A helical minibinder against a hydrogenase maturation protease

The binder covers a surface made of several loops and adjoining stretches of helix on a hydrogenase maturation protease from an Anaerolineae bacterium. Exposed leucines, an isoleucine and a phenylalanine lie there among polar and charged side chains. The binder has 78 residues and meets this surface mainly with its first and third helices. All structures and binding effects described here are computed, and none is measured.

Target sequence: MKKIILIGIGQKLRGDDAIGPEVVQAWEWQHPESAKLVQIELSQLPGLELLGLFGDADIAILVDAVQSGGEAGTVHVTGIDQVISFGAGSGSVHGFGVAETLALGQQVDPDAIPDEVIIIGVEALQMDIGHPISREVQTSIPQAISSIQEIVLQYTT

Starting binder sequence: KKKKKKKRKKKLKEILKDAKEASKQMDKLQDDYDKQKDKERVHGDKNFIKHLDKFFKLEEKNEKKAMKLLKEVIKEKK

Structure prediction before any mutation:
Amino acid sequence: MKKIILIGIGQKLRGDDAIGPEVVQAWEWQHPESAKLVQIELSQLPGLELLGLFGDADIAILVDAVQSGGEAGTVHVTGIDQVISFGAGSGSVHGFGVAETLALGQQVDPDAIPDEVIIIGVEALQMDIGHPISREVQTSIPQAISSIQEIVLQYTT
Amino acid sequence: KKKKKKKRKKKLKEILKDAKEASKQMDKLQDDYDKQKDKERVHGDKNFIKHLDKFFKLEEKNEKKAMKLLKEVIKEKK
Repeated sequence: MKKIILIGIGQKLRGDDAIGPEVVQAWEWQHPESAKLVQIELSQLPGLELLGLFGDADIAILVDAVQSGGEAGTVHVTGIDQVISFGAGSGSVHGFGVAETLALGQQVDPDAIPDEVIIIGVEALQMDIGHPISREVQTSIPQAISSIQEIVLQYTT
Repeated sequence: KKKKKKKRKKKLKEILKDAKEASKQMDKLQDDYDKQKDKERVHGDKNFIKHLDKFFKLEEKNEKKAMKLLKEVIKEKK
């Protein structure tokens, strides 16, 4: 059976950067039977911690805030090859984010990277300390949950 | 080839150890934030702001170290 890890990435203190954890927790609540089949992690660091979280997972699903020039609340679903090919600064709200972390891991310790990595990126509006998730980004939550569920069902049925 | 690969894995492990320490600092910041009855008052809490500044400085240092390693390995592949 394939091992799936679902990681919500973001600092809950920083406005829309909280969207990753928020989506993952909401998905777990809405789909408890699917959640039993998946290892769930929440990470408040921008990406570097990921290489220590993957363990022996075959499939990683990452939910993260991005600022890539798209409209706030837009949901992107991309694979590792697409994310790495865009290079550093490809939408990370931090100086060293998911794309850079995956590129570093592939170059230095490829065995630490799951065979399949899917990134669900949600376009952020603002990252102010203590600010709630913006309304525009909140409207993305149902679509982001559906994206997670579709991927989980693909690998569990 | 083996010597360079082993050295880079060691550098990566050091970076991950530093990232784990930063994660502990953010966990503490989150705990302090969650205890605030009025979340907007954290902007006036000198201890919270000092700890937050310390965390951002640690995060920036870790990111710079990781970016330097990434640039080195990309350069050598070309």

Every substitution is in the binder, and each design is made from and compared with the working design, the best one so far.

The first design changes Leu29 to Met and Glu63 to Tyr. Leu29 only grazes target Leu13, while Glu63 lies against target Gly95 and Phe96. Predicted affinity is much lower. Met29 remains marginal, and Tyr63 keeps Phe96 but loses Gly95. The ring may suit this loop less well than glutamate, although the two substitutions cannot be judged separately.

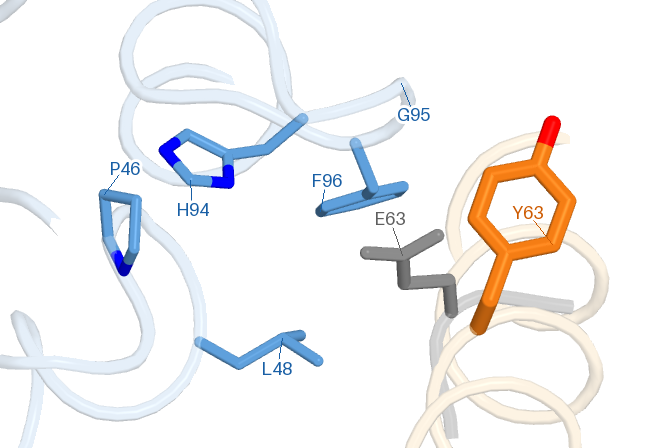
Glu63 to Tyr beside target Gly95 and Phe96, with the old side chain gray, the new one orange and target residues blue. Here and below, any dashes link polar atoms that lie close in one sampled model; a bond that most other predictions lack is treated as absent in the text.

Ser23 to Tyr is paired with Glu59 to Ile. Ser23 touches target Leu45 and hydrogen-bonds to target Glu49; Glu59 touches target Pro46 and hydrogen-bonds to target Gln11. The design is far inferior by the score. Tyr23 spreads over Gln44, Leu45 and Glu49 of the target, and Ile59 meets Leu45, but both hydrogen bonds disappear. The added nonpolar contact apparently does not repay their loss.

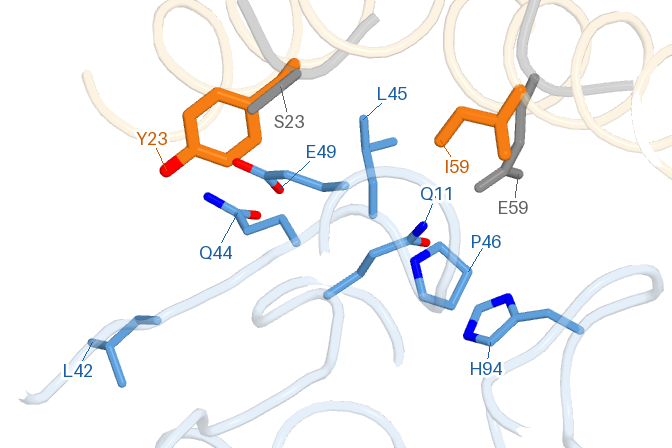
Ser23 to Tyr and Glu59 to Ile, with target Gln11, Gln44, Leu45, Pro46 and Glu49.

Next come Tyr33 to Leu and Leu52 to Phe. Tyr33 rests on target Leu13 and Gly130, and Leu52 on target Ile129. The pair is predicted to weaken binding. Phe52 still meets Ile129, while Leu33 holds Leu13 but no longer reaches Gly130, suggesting that the tyrosine's length helps it span the two loops.

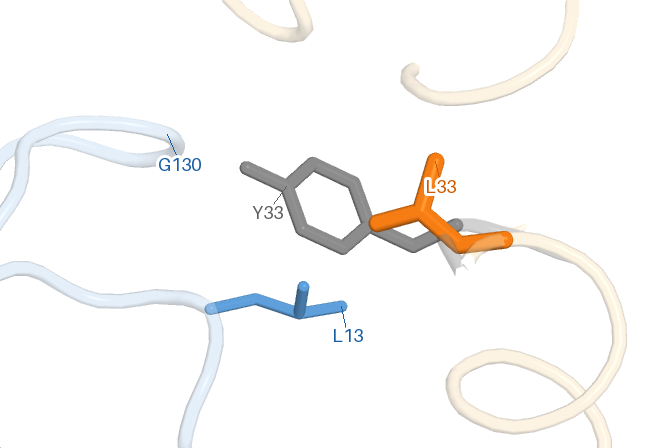
Tyr33 to Leu, with target Leu13 and Gly130.

Another design changes Lys9 to Arg and Phe56 to Glu. Lys9 forms a salt bridge with target Asp109, and Phe56 lies against target Arg14 and Ile129. Predicted affinity is higher, and both substitutions enter the working design. Arg9 preserves the bridge to Asp109, while Glu56 gives up the ring's contacts for a new bridge to Arg14. Matching these charges plausibly outweighs the accompanying loss of Glu59's hydrogen bond to target Gln11, though neither substitution is tested alone.

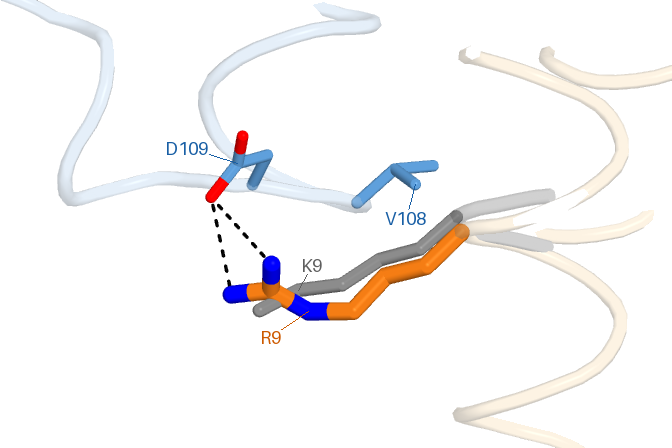
Lys9 to Arg, with target Val108 and Asp109.

Leu52 to Met is then combined with Ala66 to Ser. Leu52 contacts target Ile129, and Ala66 sits against target Leu48 and Phe96. By the score, this design is inferior. Met52 retains Ile129, but Ser66 keeps only Phe96. A hydroxyl is probably a poor substitute for a methyl group between two hydrophobic side chains.

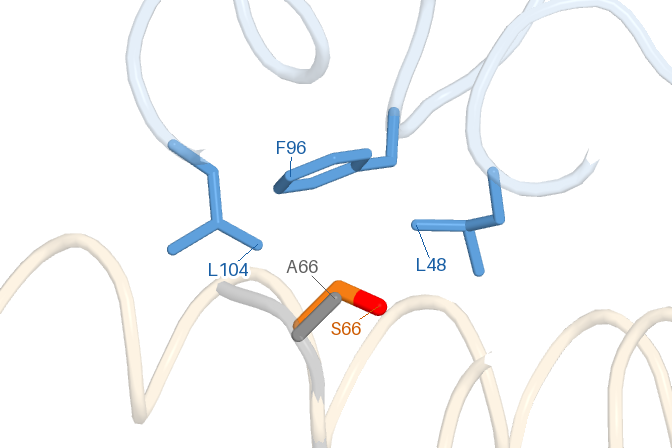
Ala66 to Ser, with target Leu48, Phe96 and Leu104.

Met26 to Phe comes with Glu63 to Leu. Met26 touches target Gln11, Leu13 and Gln44, and Glu63 touches target Phe96. These substitutions are predicted to weaken binding greatly. Phe26 keeps the same partners and Leu63 adds target Pro46 and Leu48, while binder Leu70 loses Phe96. The contacts do not readily explain so large a decline.

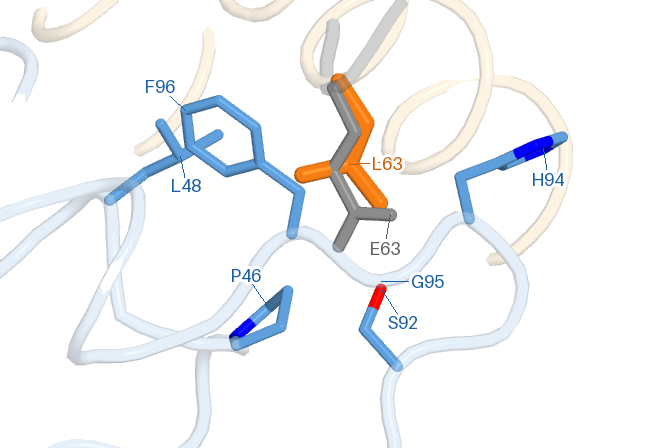
Glu63 to Leu, with target Pro46, Leu48, Gly95 and Phe96.

One design combines Gln30 to Tyr, Leu52 to Asn, Glu63 to Asp and Met67 to Gln. On the target, Gln30 touches Gln44, Leu52 touches Ile129, and the other two touch Phe96. Predicted affinity is lower. Tyr30 gains a hydrogen bond to target Gln11, Asp63 gains one to the Phe96 backbone, and Gln67 stays on Phe96. However, Asn52 only skims Ile129, and binder Tyr33 loses target Leu13 and Gly130. The lost nonpolar contact may outweigh the new bonds.

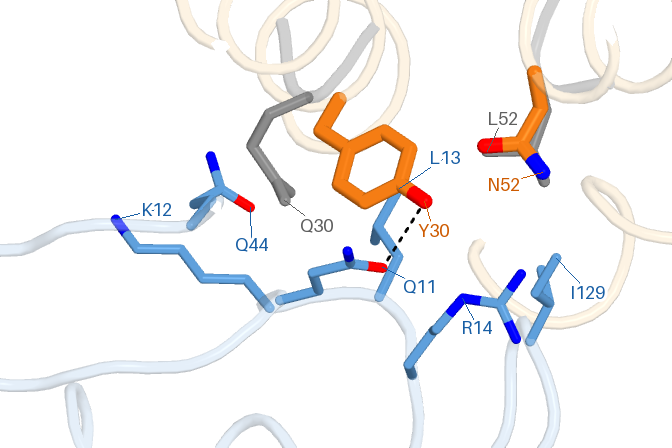
Gln30 to Tyr and Leu52 to Asn, with target Gln11, Leu13, Arg14, Gln44 and Ile129.

Gln30 to Trp and Phe55 to Arg replace residues that contact target Gln44 and Leu45, respectively. The result is inferior by the score. Trp30 covers target Gln11, Leu13, Arg14 and Gln44, but binder Met26 loses its partners there, and Arg55 finds no lasting contact. The indole seems to displace its neighbor, while Leu45 loses a hydrophobic partner.

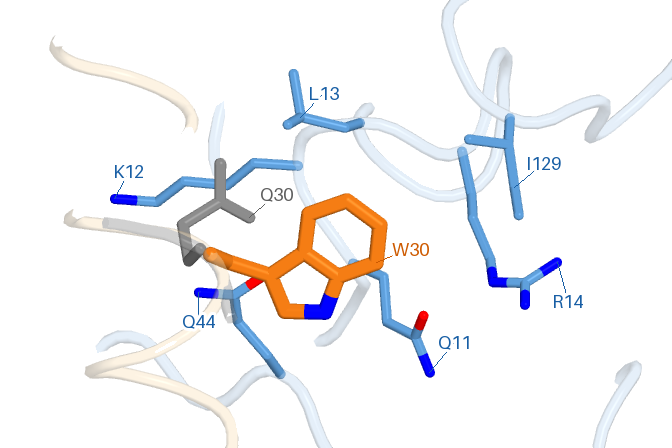
Gln30 to Trp, with target Gln11, Leu13, Arg14 and Gln44.

Ala66 to Gly and Leu70 to Val both shorten side chains on the third helix. Ala66 meets target Leu48 and Phe96, and Leu70 meets target Phe96, Glu100, Ala103 and Leu104. Predicted affinity is far lower, and the binder cannot be placed reliably. New contacts are therefore unknown, but removing carbon here could leave a cavity, and both glycine and valine favor a helix less than the residues they replace.

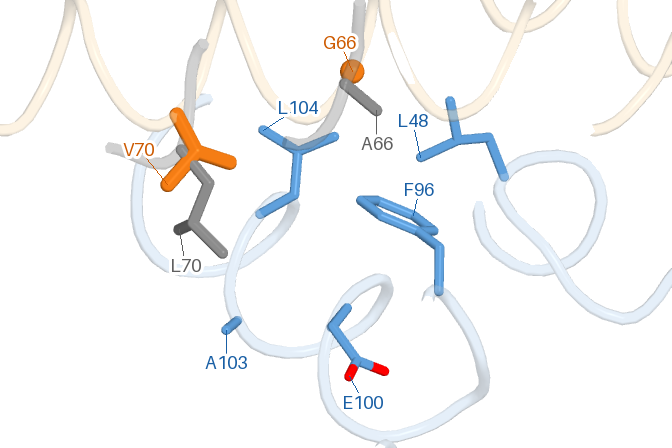
Leu70 to Val and Ala66 to Gly, with target Leu48, Phe96, Glu100, Ala103 and Leu104.

The next design makes Ile15 to Ser, Ser23 to Ile, Asn62 to Val and Val73 to His. Ile15 contacts target Leu48, which Asn62 just brushes; Ser23 touches target Leu45 and bonds to target Glu49; Val73 meets target Gln107. The design is greatly inferior by the score, with no dependable binding geometry. Losing a nonpolar partner for Leu48 and a hydrogen bond to Glu49 might contribute, but the cause cannot be assigned.

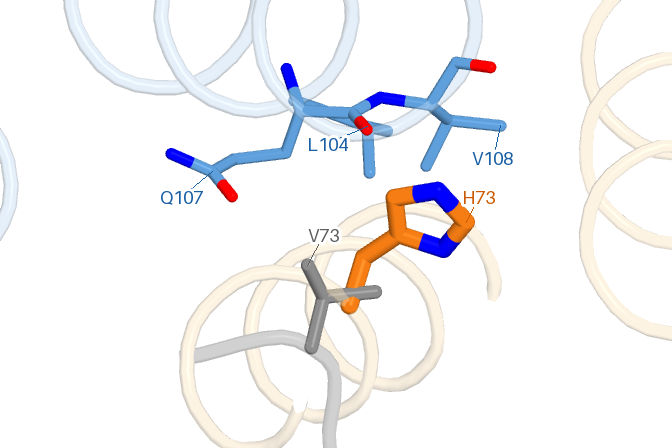
Val73 to His, superimposed on the working design's pose, with target Leu104, Gln107 and Val108.

Tyr33 to Asn accompanies Met67 to Leu. Tyr33 spans target Leu13 and Gly130, and Met67 lies on target Phe96. The combination is predicted to weaken binding. Leu67 maintains its contact, whereas Asn33 loses Gly130 and scarcely reaches Leu13. As with leucine at this position, a shorter side chain seems unable to do the tyrosine's job.

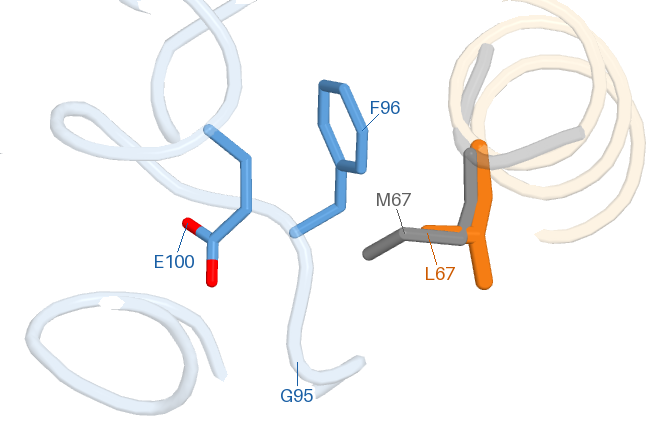
Met67 to Leu, with target Gly95, Phe96 and Glu100.

Another set comprises Ser23 to Lys, Asn62 to Leu, Met67 to Gln and Val73 to Ala. Ser23 contacts target Leu45 and Glu49, Asn62 grazes target Leu48, Met67 touches target Phe96, and Val73 touches target Gln107. This design is superior by the score and becomes the working design, with all four retained. Leu62 now settles against Leu48, although binder Ile15 and Ala66 lose that contact. Gln67 and Ala73 keep their partners, and Lys23 only brushes Leu45 and Glu49. Binder Ile74 also reaches Gln107, and Glu59 regains its bond to target Gln11. Pairing leucine with leucine and making room near Gln107 are plausible benefits, but no single substitution can be credited.

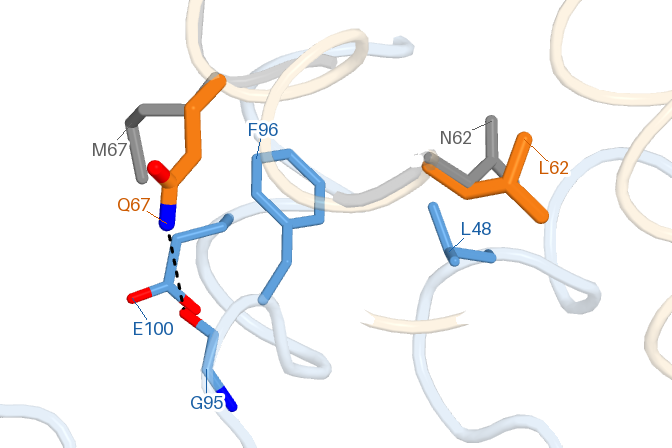
Met67 to Gln and Asn62 to Leu, with target Leu48, Gly95, Phe96 and Glu100.

Ala19 to Thr is joined by Gln30 to Tyr. Ala19 lightly touches target Leu45 and Leu48, and Gln30 now hydrogen-bonds to the backbone of target Leu13. Predicted affinity is lower. Thr19 remains peripheral, while Tyr30 bonds to target Gln44 and the backbone of target Lys12 and lies against Leu13. Binder Met26 loses Leu13, as in both earlier designs with a ring at position 30, which suggests that the two side chains compete for space.

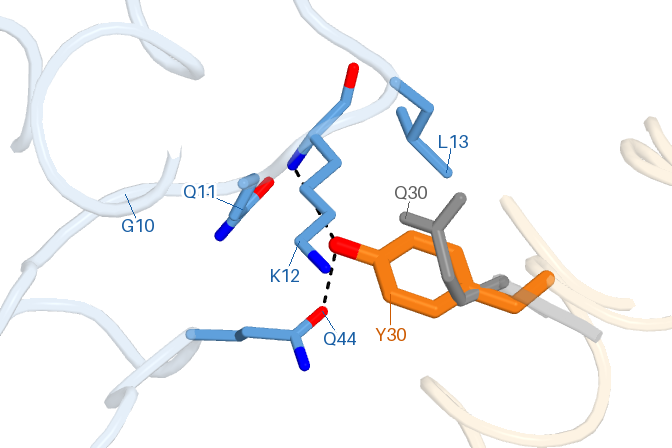
Gln30 to Tyr, with target Gln11, Lys12, Leu13 and Gln44.

A further design carries Ala19 to Val, Met26 to Ser, Gln67 to Trp and Ala73 to Tyr. On the target, Ala19 skims Leu45 and Leu48, Met26 contacts Gln11, Leu13 and Gln44, Gln67 meets Phe96, and Ala73 meets Gln107. Together they are predicted to weaken binding sharply. Val19 engages target Leu48 and Glu49, and Trp67 adds target Glu100, but Ser26 retains only a faint contact with Gln44. Tyr73 stays on Gln107 while binder Ile74 and Lys77 lose it. Likely costs are the gap left by methionine and crowding by tyrosine.

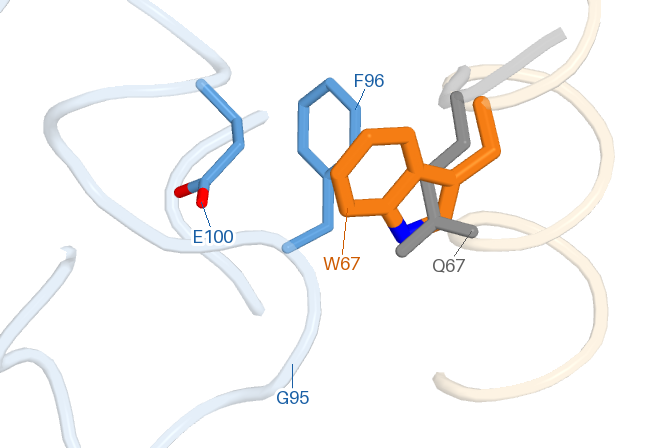
Gln67 to Trp, with target Gly95, Phe96 and Glu100.

Arg9 to Glu is combined with Ala22 to Phe, Lys23 to Val and Glu63 to Asp. Arg9 touches target Val108 and pairs with target Asp109, Ala22 meets target Leu45, Lys23 brushes Leu45 and target Glu49, and Glu63 lies on target Gly95 and Phe96. Predicted affinity is much lower. Phe22 and Val23 both contact Leu45, but binder Phe55 loses it. Asp63 bonds to the Phe96 backbone and leaves Gly95. Glu9 forfeits the salt bridge and brings a negative charge near Asp109, a likely part of the penalty.

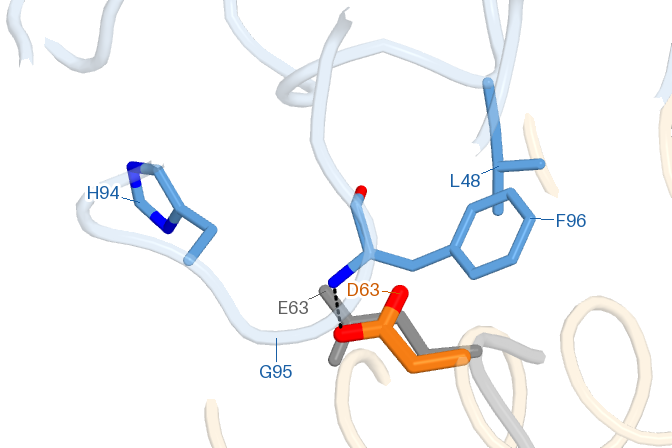
Glu63 to Asp, with target Leu48, His94, Gly95 and Phe96.

Leu12 to Tyr comes with Lys23 to Tyr, Ala66 to Ile and Leu69 to Gln. Leu12 nestles among target Leu51, Leu104 and Val108, and Leu69 shares the latter two; Ala66 touches target Phe96, and Lys23 grazes target Leu45 and Glu49. By the score the design is far inferior, and its placement on the target is uncertain. Extra bulk at positions 12 and 66 and a polar amide at 69 could each disturb this hydrophobic patch.

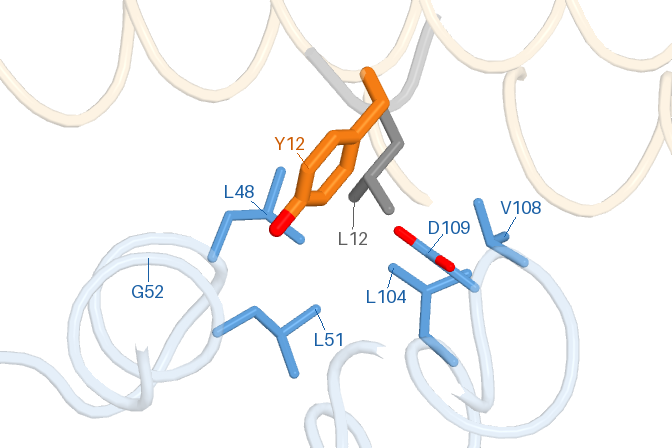
Leu12 to Tyr, with target Leu51, Leu104 and Val108.

The best design overall is thus the working design with Arg9, Lys23, Glu56, Leu62, Gln67 and Ala73. Its predicted affinity is higher than that of the starting binder, and its interface is modelled with confidence.

Final binder sequence: KKKKKKKRRKKLKEILKDAKEAKKQMDKLQDDYDKQKDKERVHGDKNFIKHLDKFEKLEEKLEKKAQKLLKEAIKEKK

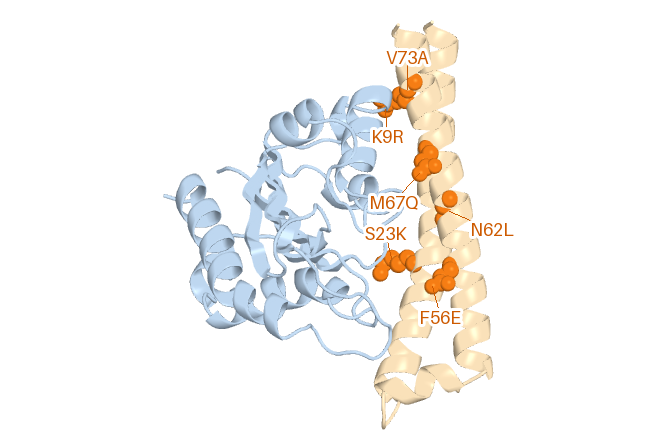
The final complex, with the target pale blue, the binder pale orange and side chains that differ from the start as orange spheres.

Because substitutions always come in groups, the preference at any one position is an inference. The predictions favor leucines at binder positions 12, 62, 69 and 70, with a small alanine at 66, to cover target Leu48, Leu51, Phe96, Leu104 and Val108. Across the loops, they favor Met26 beside target Gln11, Leu13 and Gln44, Tyr33 spanning target Leu13 and Gly130, Leu52 on target Ile129, and Phe55 on target Leu45.

Among the polar contacts, the predictions favor a positive residue at binder position 9 facing target Asp109, a negative one at 56 facing target Arg14, Glu59 bonding to target Gln11, and Glu63 along target Gly95 and Phe96. They disfavor aromatic rings at 23, 30 and 63, bulk at 73, shorter side chains at 26, 33 and 70, and polar groups in the hydrophobic patch. On this surface, a side chain that gains contacts while displacing its neighbors tends to accompany weaker predicted binding.